Side-chain changes in a nanobody against a PilZ domain protein

The target was a PilZ domain-containing protein from Sphingomonas.

Target sequence: MATPWRRRRLCTLVVGHESSTVALRSVSGSGAQIDTTIVPATGMVVELQHPDAGAIKGRVSAIDADGIRIDFDGGEAAVAFALNAIIADMTA

Starting nanobody, numbered sequentially rather than by an antibody scheme: EVQLVESGGGLVQAGGSLRLFCAASGFTASSFSIAWLRQAPGKRREWVALIEPDGTTYYADSVKDRFTISRDNAKNTVSLQMNSLKPEDTAIYFCARFRNFQPRLWGQGTQVTVSS

A model of the two together, with the target as the first chain:
Amino acid sequence: MATPWRRRRLCTLVVGHESSTVALRSVSGSGAQIDTTIVPATGMVVELQHPDAGAIKGRVSAIDADGIRIDFDGGEAAVAFALNAIIADMTA
Amino acid sequence: EVQLVESGGGLVQAGGSLRLFCAASGFTASSFSIAWLRQAPGKRREWVALIEPDGTTYYADSVKDRFTISRDNAKNTVSLQMNSLKPEDTAIYFCARFRNFQPRLWGQGTQVTVSS
């Protein structure tokens, strides 16, 4: 398979009552890596909204220089979110 | 050398059944997550079913309880049993190999057409 180039998909990150535009670096059934200048505290529950995959809640598990990692609770909803997001990027 | 080849597509009446096969060559299918995807004319590609190396399966809501994904390790194949087919299931069906939720390989697809 040709490895498809992916542009980073823009998503909405909701922290409390505030939202911001962020870039989705990667996603799986266990969580997502997000490029953002907004830095919620580790342990906070946030919501990631993807234009083609809907929304999913996650818990901030790591912070790095360019963004954050959030962990999903897993299960069918997380796998469905991740596959929907990945497949949407393949068709772009 | 490394490839996936889909087969088993065809024309079937609504309410009917069809079984698709995905033959893997050049790698061991049970070492990867394998998914069935589909694309209808004029629509975006969507996932249908996923089987993980440990045998755990997942299904899109639109096919849950009608489709079953399974793997035959002896034949190095993944199959999709499709029951109670509907016209909206008409699409080209692809199997794809995933690693860490990254699709790295897929085949040319097999056409499924469901008529009323």
């Amino acid at each position: 398979m040709a490895t498809p180039w992916r542009r980073r998909r823009l998503c909405t990150l909701v922290v409390g009552h505030e939202s911001s535009t962020v870039a989705l670096r990667s996603v799986s059934g266990s969580g997502a890596q997000i490029d953002t200048t907004i830095v919620p505290a580790t342990g906070m529950v946030v919501e990631l909204q993807h234009p083609d995959a809907g929304a999913i809640k996650g818990r901030v598990s790591a912070i790095d220089a360019d963004g954050i990692r959030i962990d999903f609770d897993g299960g069918e909803a997380a796998v469905a979110f991740a596959l929907n997001a990945i497949i949407a990027d393949m068709t772009a | 050398e490394v490839q996936l080849v889909e087969s088993g597509g065809g024309l079937v009446q609504a309410g009917g059944s069809l079984r698709l096969f995905c033959a893997a060559s050049g790698f061991t299918a049970s070492s990867f997550s394998i998914a069935w995807l589909r694309q209808a004319p004029g629509k975006r590609r969507e996932w249908v079913a996923l089987i993980e190396p440990d045998g755990t399966t997942y299904y899109a809501d639109s096919v849950k309880d009608r489709f079953t994904i399974s793997r035959d390790n002896a034949k190095n194949t993944v199959s999709l049993q499709m029951n109670s087919l509907k016209p909206e299931d008409t699409a080209i069906y692809f199997c794809a190999r995933f690693r860490n939720f990254q699709p790295r390989l897929w085949g040319q697809g097999t056409q499924v057409t469901v008529s009323s």

All structures and outcomes here were computed by a structure prediction model, not measured, and real binding may differ.

The first trial changed the binder's CDR2 with Y58V, and predicted binding was weaker. The tyrosine had packed against target E76 and V79, whereas with valine the model could not place the nanobody confidently. A short, branched side chain probably lacked the reach of the ring. The starting design remained the parent sequence.

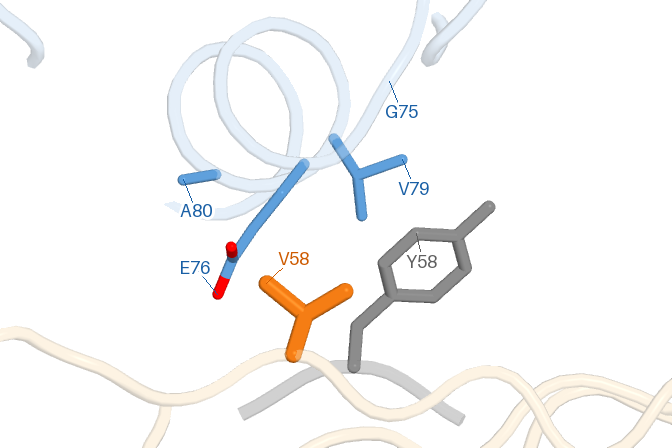
Y58V near target G75, E76, V79 and A80, with the old side chain gray, the new one orange and target residues blue. These views use one predicted model apiece and draw its polar contacts as dashes; only those that persist from model to model count as bonds in the text.

In trial 2, F101L in CDR3 weakened the modelled interaction and was dropped. Binder F101 had touched a broad patch of the target: S28 and G29, together with the helical residues V79, A82, L83 and I86. The leucine variant had no reliable pose. Leucine is also hydrophobic, so the loss suggested that size and flatness mattered here.

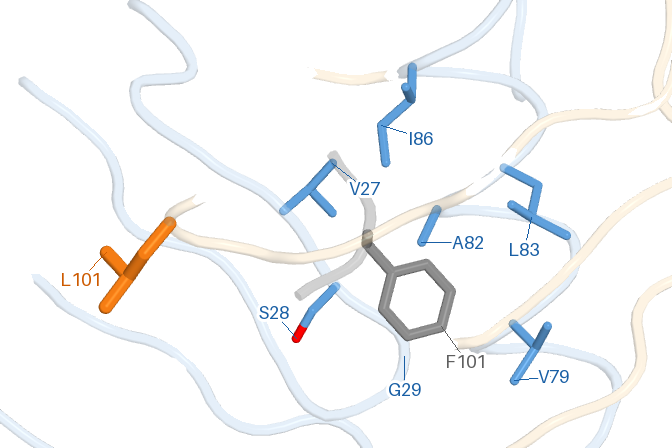
F101L, laid onto the earlier design's pose, near target S28, G29, V79, A82, L83 and I86.

Trial 3, F101K, was computed to be strongly unfavorable, so the phenylalanine stayed. Again the binding arrangement was uncertain. Lysine replaced a broad ring with a thin, flexible chain ending in a charge, which would be costly to bury against this largely nonpolar part of the target.

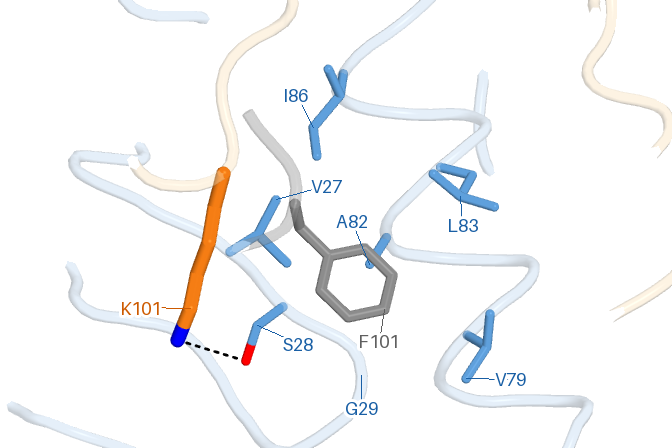
F101K beside target S28, G29, V79, A82, L83 and I86.

With Y58W in trial 4, predicted binding was weaker and the parent sequence was unchanged. The tyrosine's packing on target E76 and V79 gave way to a complex the model could not settle on. Since both a smaller side chain and a larger aromatic one had fared worse, the site appeared to suit tyrosine's particular shape or its hydroxyl group.

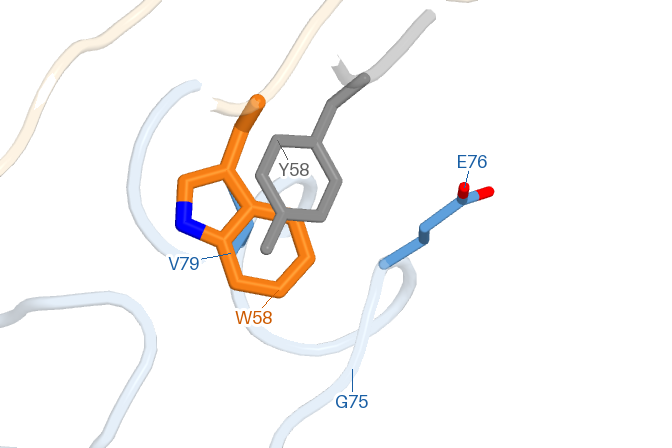
Y58W beside target G75, E76 and V79.

Trial 5 made the change F101W, and the modelled interaction got stronger. Tryptophan packed on the same target residues as phenylalanine had: S28, G29, V79, A82, L83 and I86. Its larger double ring presumably covered that patch more completely, helped by the room that small residues such as glycine and alanine leave. This variant became the parent sequence.

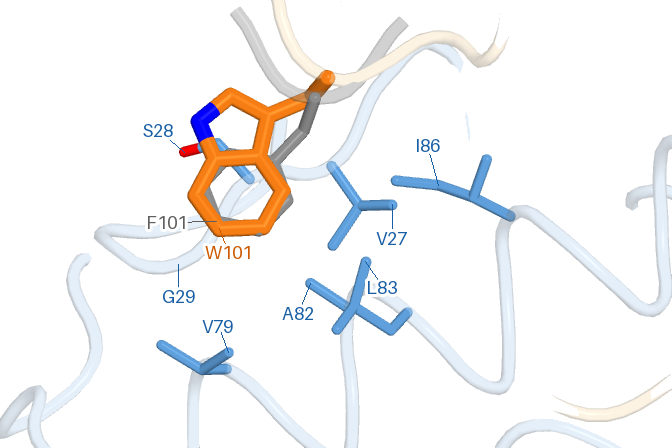
F101W with target S28, G29, V79, A82, L83 and I86.

T57L, the CDR2 change in trial 6, left predicted binding about the same and was not kept. Neither threonine nor leucine made lasting contact with the target. Although it was next to binder Y58 in the sequence, this position apparently offered the added hydrophobic surface nothing to lie against.

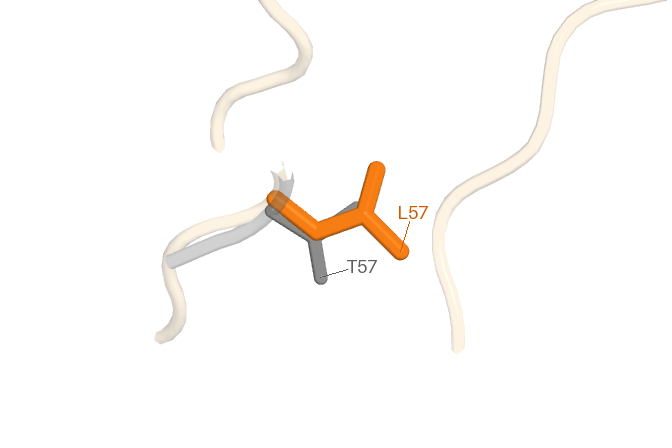
T57L, with no target residue close enough to be drawn.

In trial 7, F98L in CDR3 made the modelled interaction much weaker and was discarded. Binder F98 had packed on target L83, which the shorter leucine only grazed. Framework residue W47 gained a contact with target I87, but that did not compensate. The ring seemed to supply packing that mattered greatly, even though it had a single partner on the target.

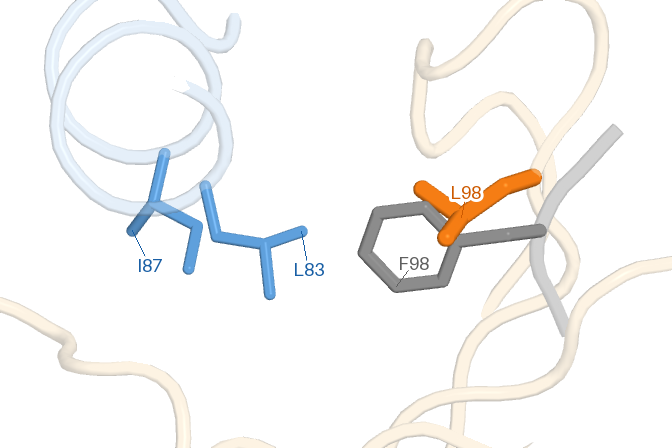
F98L near target L83 and I87.

Trial 8 tried F98M, which was computed to be unfavorable and was also set aside. Methionine hardly reached target L83, and binder W101 lost its contact with target I86. A flexible nonpolar chain thus did not substitute for the ring, which may also have helped to position the rest of CDR3.

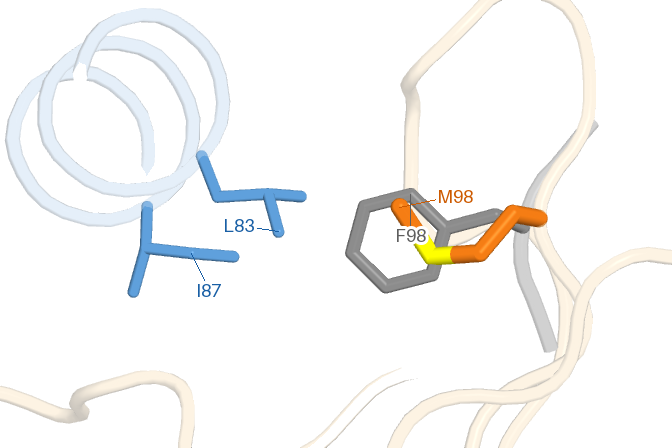
F98M near target L83 and I87.

For P103I in trial 9, predicted binding was essentially unchanged, and the parent sequence kept its proline. Both side chains packed on target I86 and M90. This CDR3 position seemed to need only a modest nonpolar surface, with no evident dependence on proline's backbone rigidity.

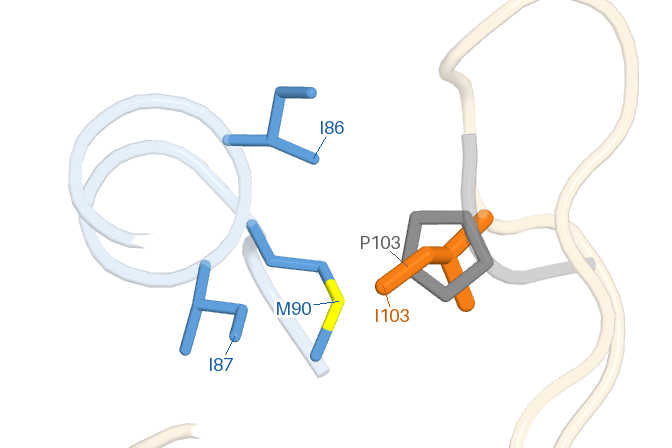
P103I beside target I86, I87 and M90.

Trial 10 introduced Q102E in CDR3, and predicted binding was stronger. The glutamine had only brushed target I86. Glutamate instead packed on W5 and formed a salt bridge with R6, in a loop near the target's N terminus. A negative charge suits that arginine-rich stretch, although one modelled contact with a loop was tentative evidence for the cause of the gain. The change joined W101 in the parent sequence.

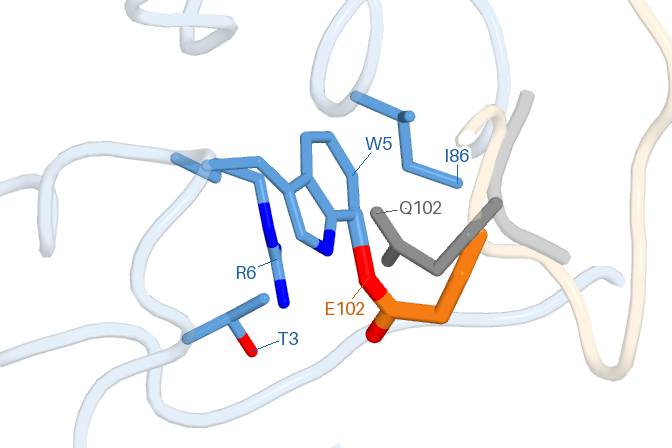
Q102E with target T3, W5, R6 and I86.

The CDR1 change S31D, in trial 11, made no appreciable difference to the modelled interaction and was not adopted. Neither serine nor aspartate held a steady contact with the target, so the added charge apparently had no partner.

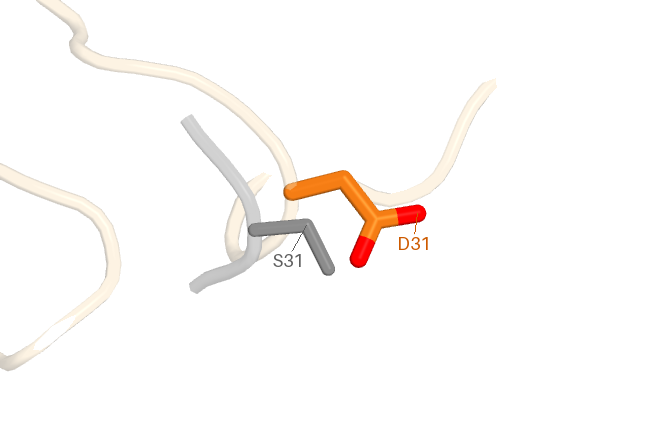
S31D, with no target residue near enough to be shown.

Trial 12 repeated F98L, now with E102 present, and predicted binding was again far weaker. Leucine once more made only marginal contact with target L83. In addition, binder W47 stopped packing on target N84, and binder W101 on target I86. The secondary effects differed between the two leucine trials, which left poor packing on L83 as the likeliest shared cause. F98 was retained.

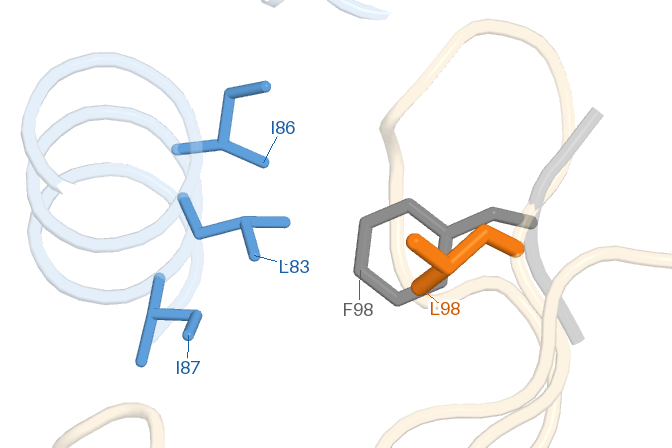
F98L near target L83, I86 and I87.

In trial 13, L50Y in CDR2 was computed to be favorable. Leucine had packed only on target L83, while tyrosine reached both L83 and V79. These residues lie about one helical turn apart, and the longer, flat side chain probably helped by spanning them. The parent sequence now carried Y50, W101 and E102.

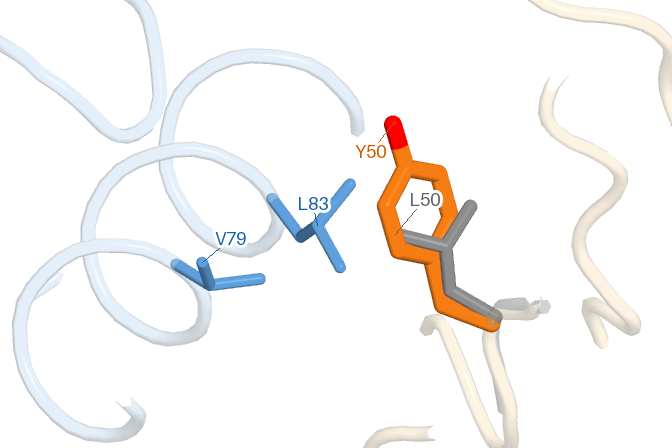
L50Y beside target V79 and L83.

W101N followed in trial 14, and the modelled interaction got weaker. Of the tryptophan's partners on the target, asparagine kept only S28, losing G29, V79, A82, L83 and I86. A new contact between binder R45 and target M90 did not make up for this. The small polar side chain seemed to leave the nonpolar patch uncovered, and tryptophan stayed.

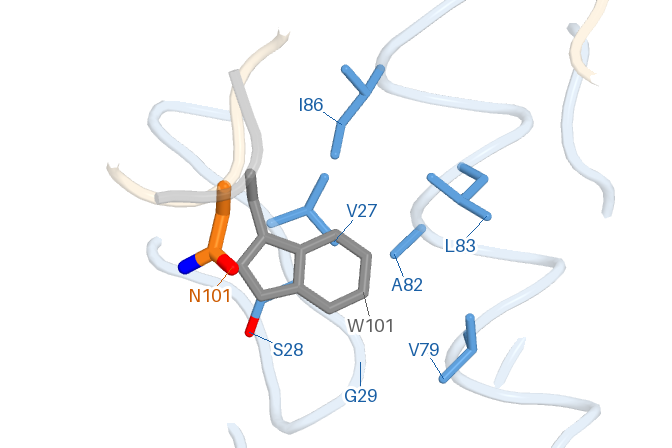
W101N near target S28, G29, V79, A82, L83 and I86.

Trial 15, E102M, gave about the same predicted binding and was not carried forward. In the current parent sequence, glutamate made only a glancing contact with target R6, rather than the earlier salt bridge. Methionine packed against R6. That an uncharged residue did as well suggested that the charge was contributing little by this stage.

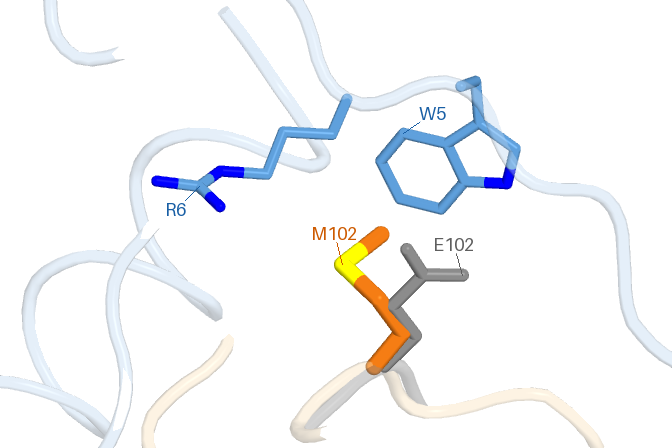
E102M beside target W5 and R6.

The reversal E102Q in trial 16 left the modelled interaction much as it was, so glutamate remained. A faint contact with target R6 was exchanged for a faint one with target I86. The advantage seen in trial 10 was therefore not reproduced with binder Y50 present, and may have depended on the surrounding sequence or on how the target's loop was placed.

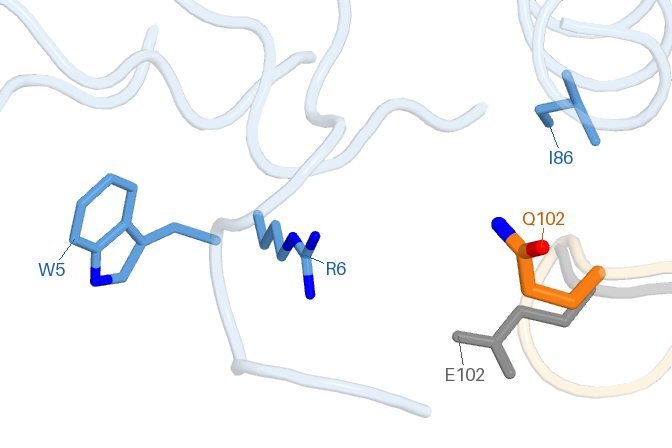
E102Q with target W5, R6 and I86.

With F98Y in trial 17, predicted binding was weaker, and the change was rejected. Tyrosine still packed on target L83, but binder W101 and P103 both lost contact with target I86. The added hydroxyl may have been hard to accommodate in these nonpolar surroundings, shifting CDR3. An aromatic ring alone was apparently not enough.

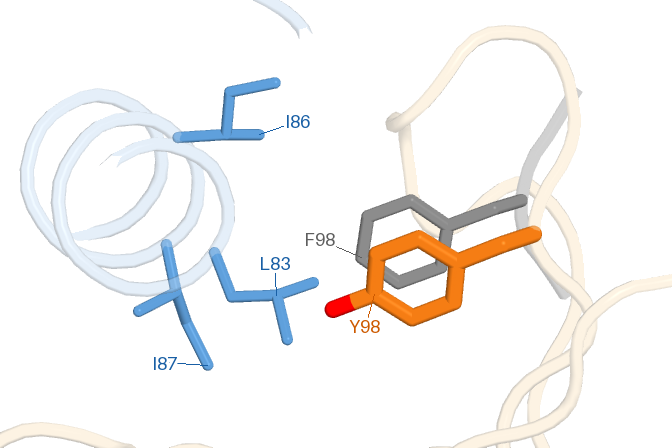
F98Y near target L83, I86 and I87.

The best design overall came from trial 13 and combined L50Y, F101W and Q102E. Its predicted binding was far stronger than that of the starting nanobody, and its interface was modelled with confidence.

Final sequence: EVQLVESGGGLVQAGGSLRLFCAASGFTASSFSIAWLRQAPGKRREWVAYIEPDGTTYYADSVKDRFTISRDNAKNTVSLQMNSLKPEDTAIYFCARFRNWEPRLWGQGTQVTVSS

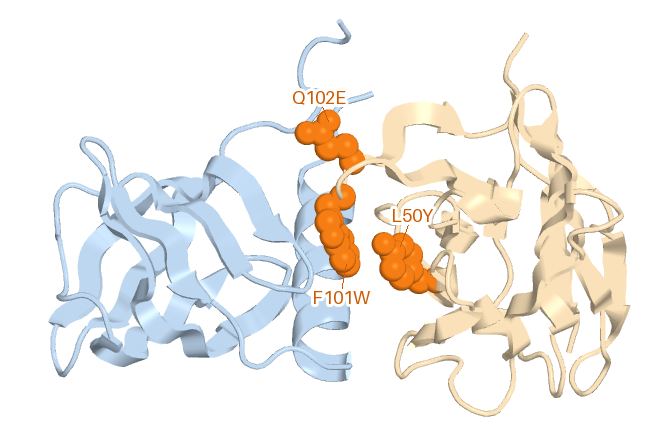
The whole final complex, with the target pale blue, the binder pale orange and side chains that differ from the start as orange spheres.

The predictions favored a binder that covered the target's nonpolar helical face, from V79 to I87 and centered on L83, with well-fitted aromatic side chains. On the binder, tryptophan was the best residue tried at 101, where it spanned the helix and target S28 and G29. Phenylalanine was preferred at 98 against L83, tyrosine at 50 across V79 and L83, and tyrosine at 58 against E76 and V79. Position 103 accepted proline or isoleucine against target I86 and M90.

The binder's framework also took part, though it was never varied. W47 packed on target A80, L83 and N84 and hydrogen-bonded to N84, L37 and R45 met target I87, and W106 met target M90. Around this core, binder K64 formed a salt bridge with target E76 and binder R44 touched target D52, while R104 in CDR3 lay against target W5.

The predictions argued against smaller or charged side chains at binder position 101, leucine, methionine or tyrosine at 98, and valine or tryptophan at 58. Glutamate at 102 was a helpful but context-dependent choice, and the changes at 31 and 57, away from the target, offered no computed gain.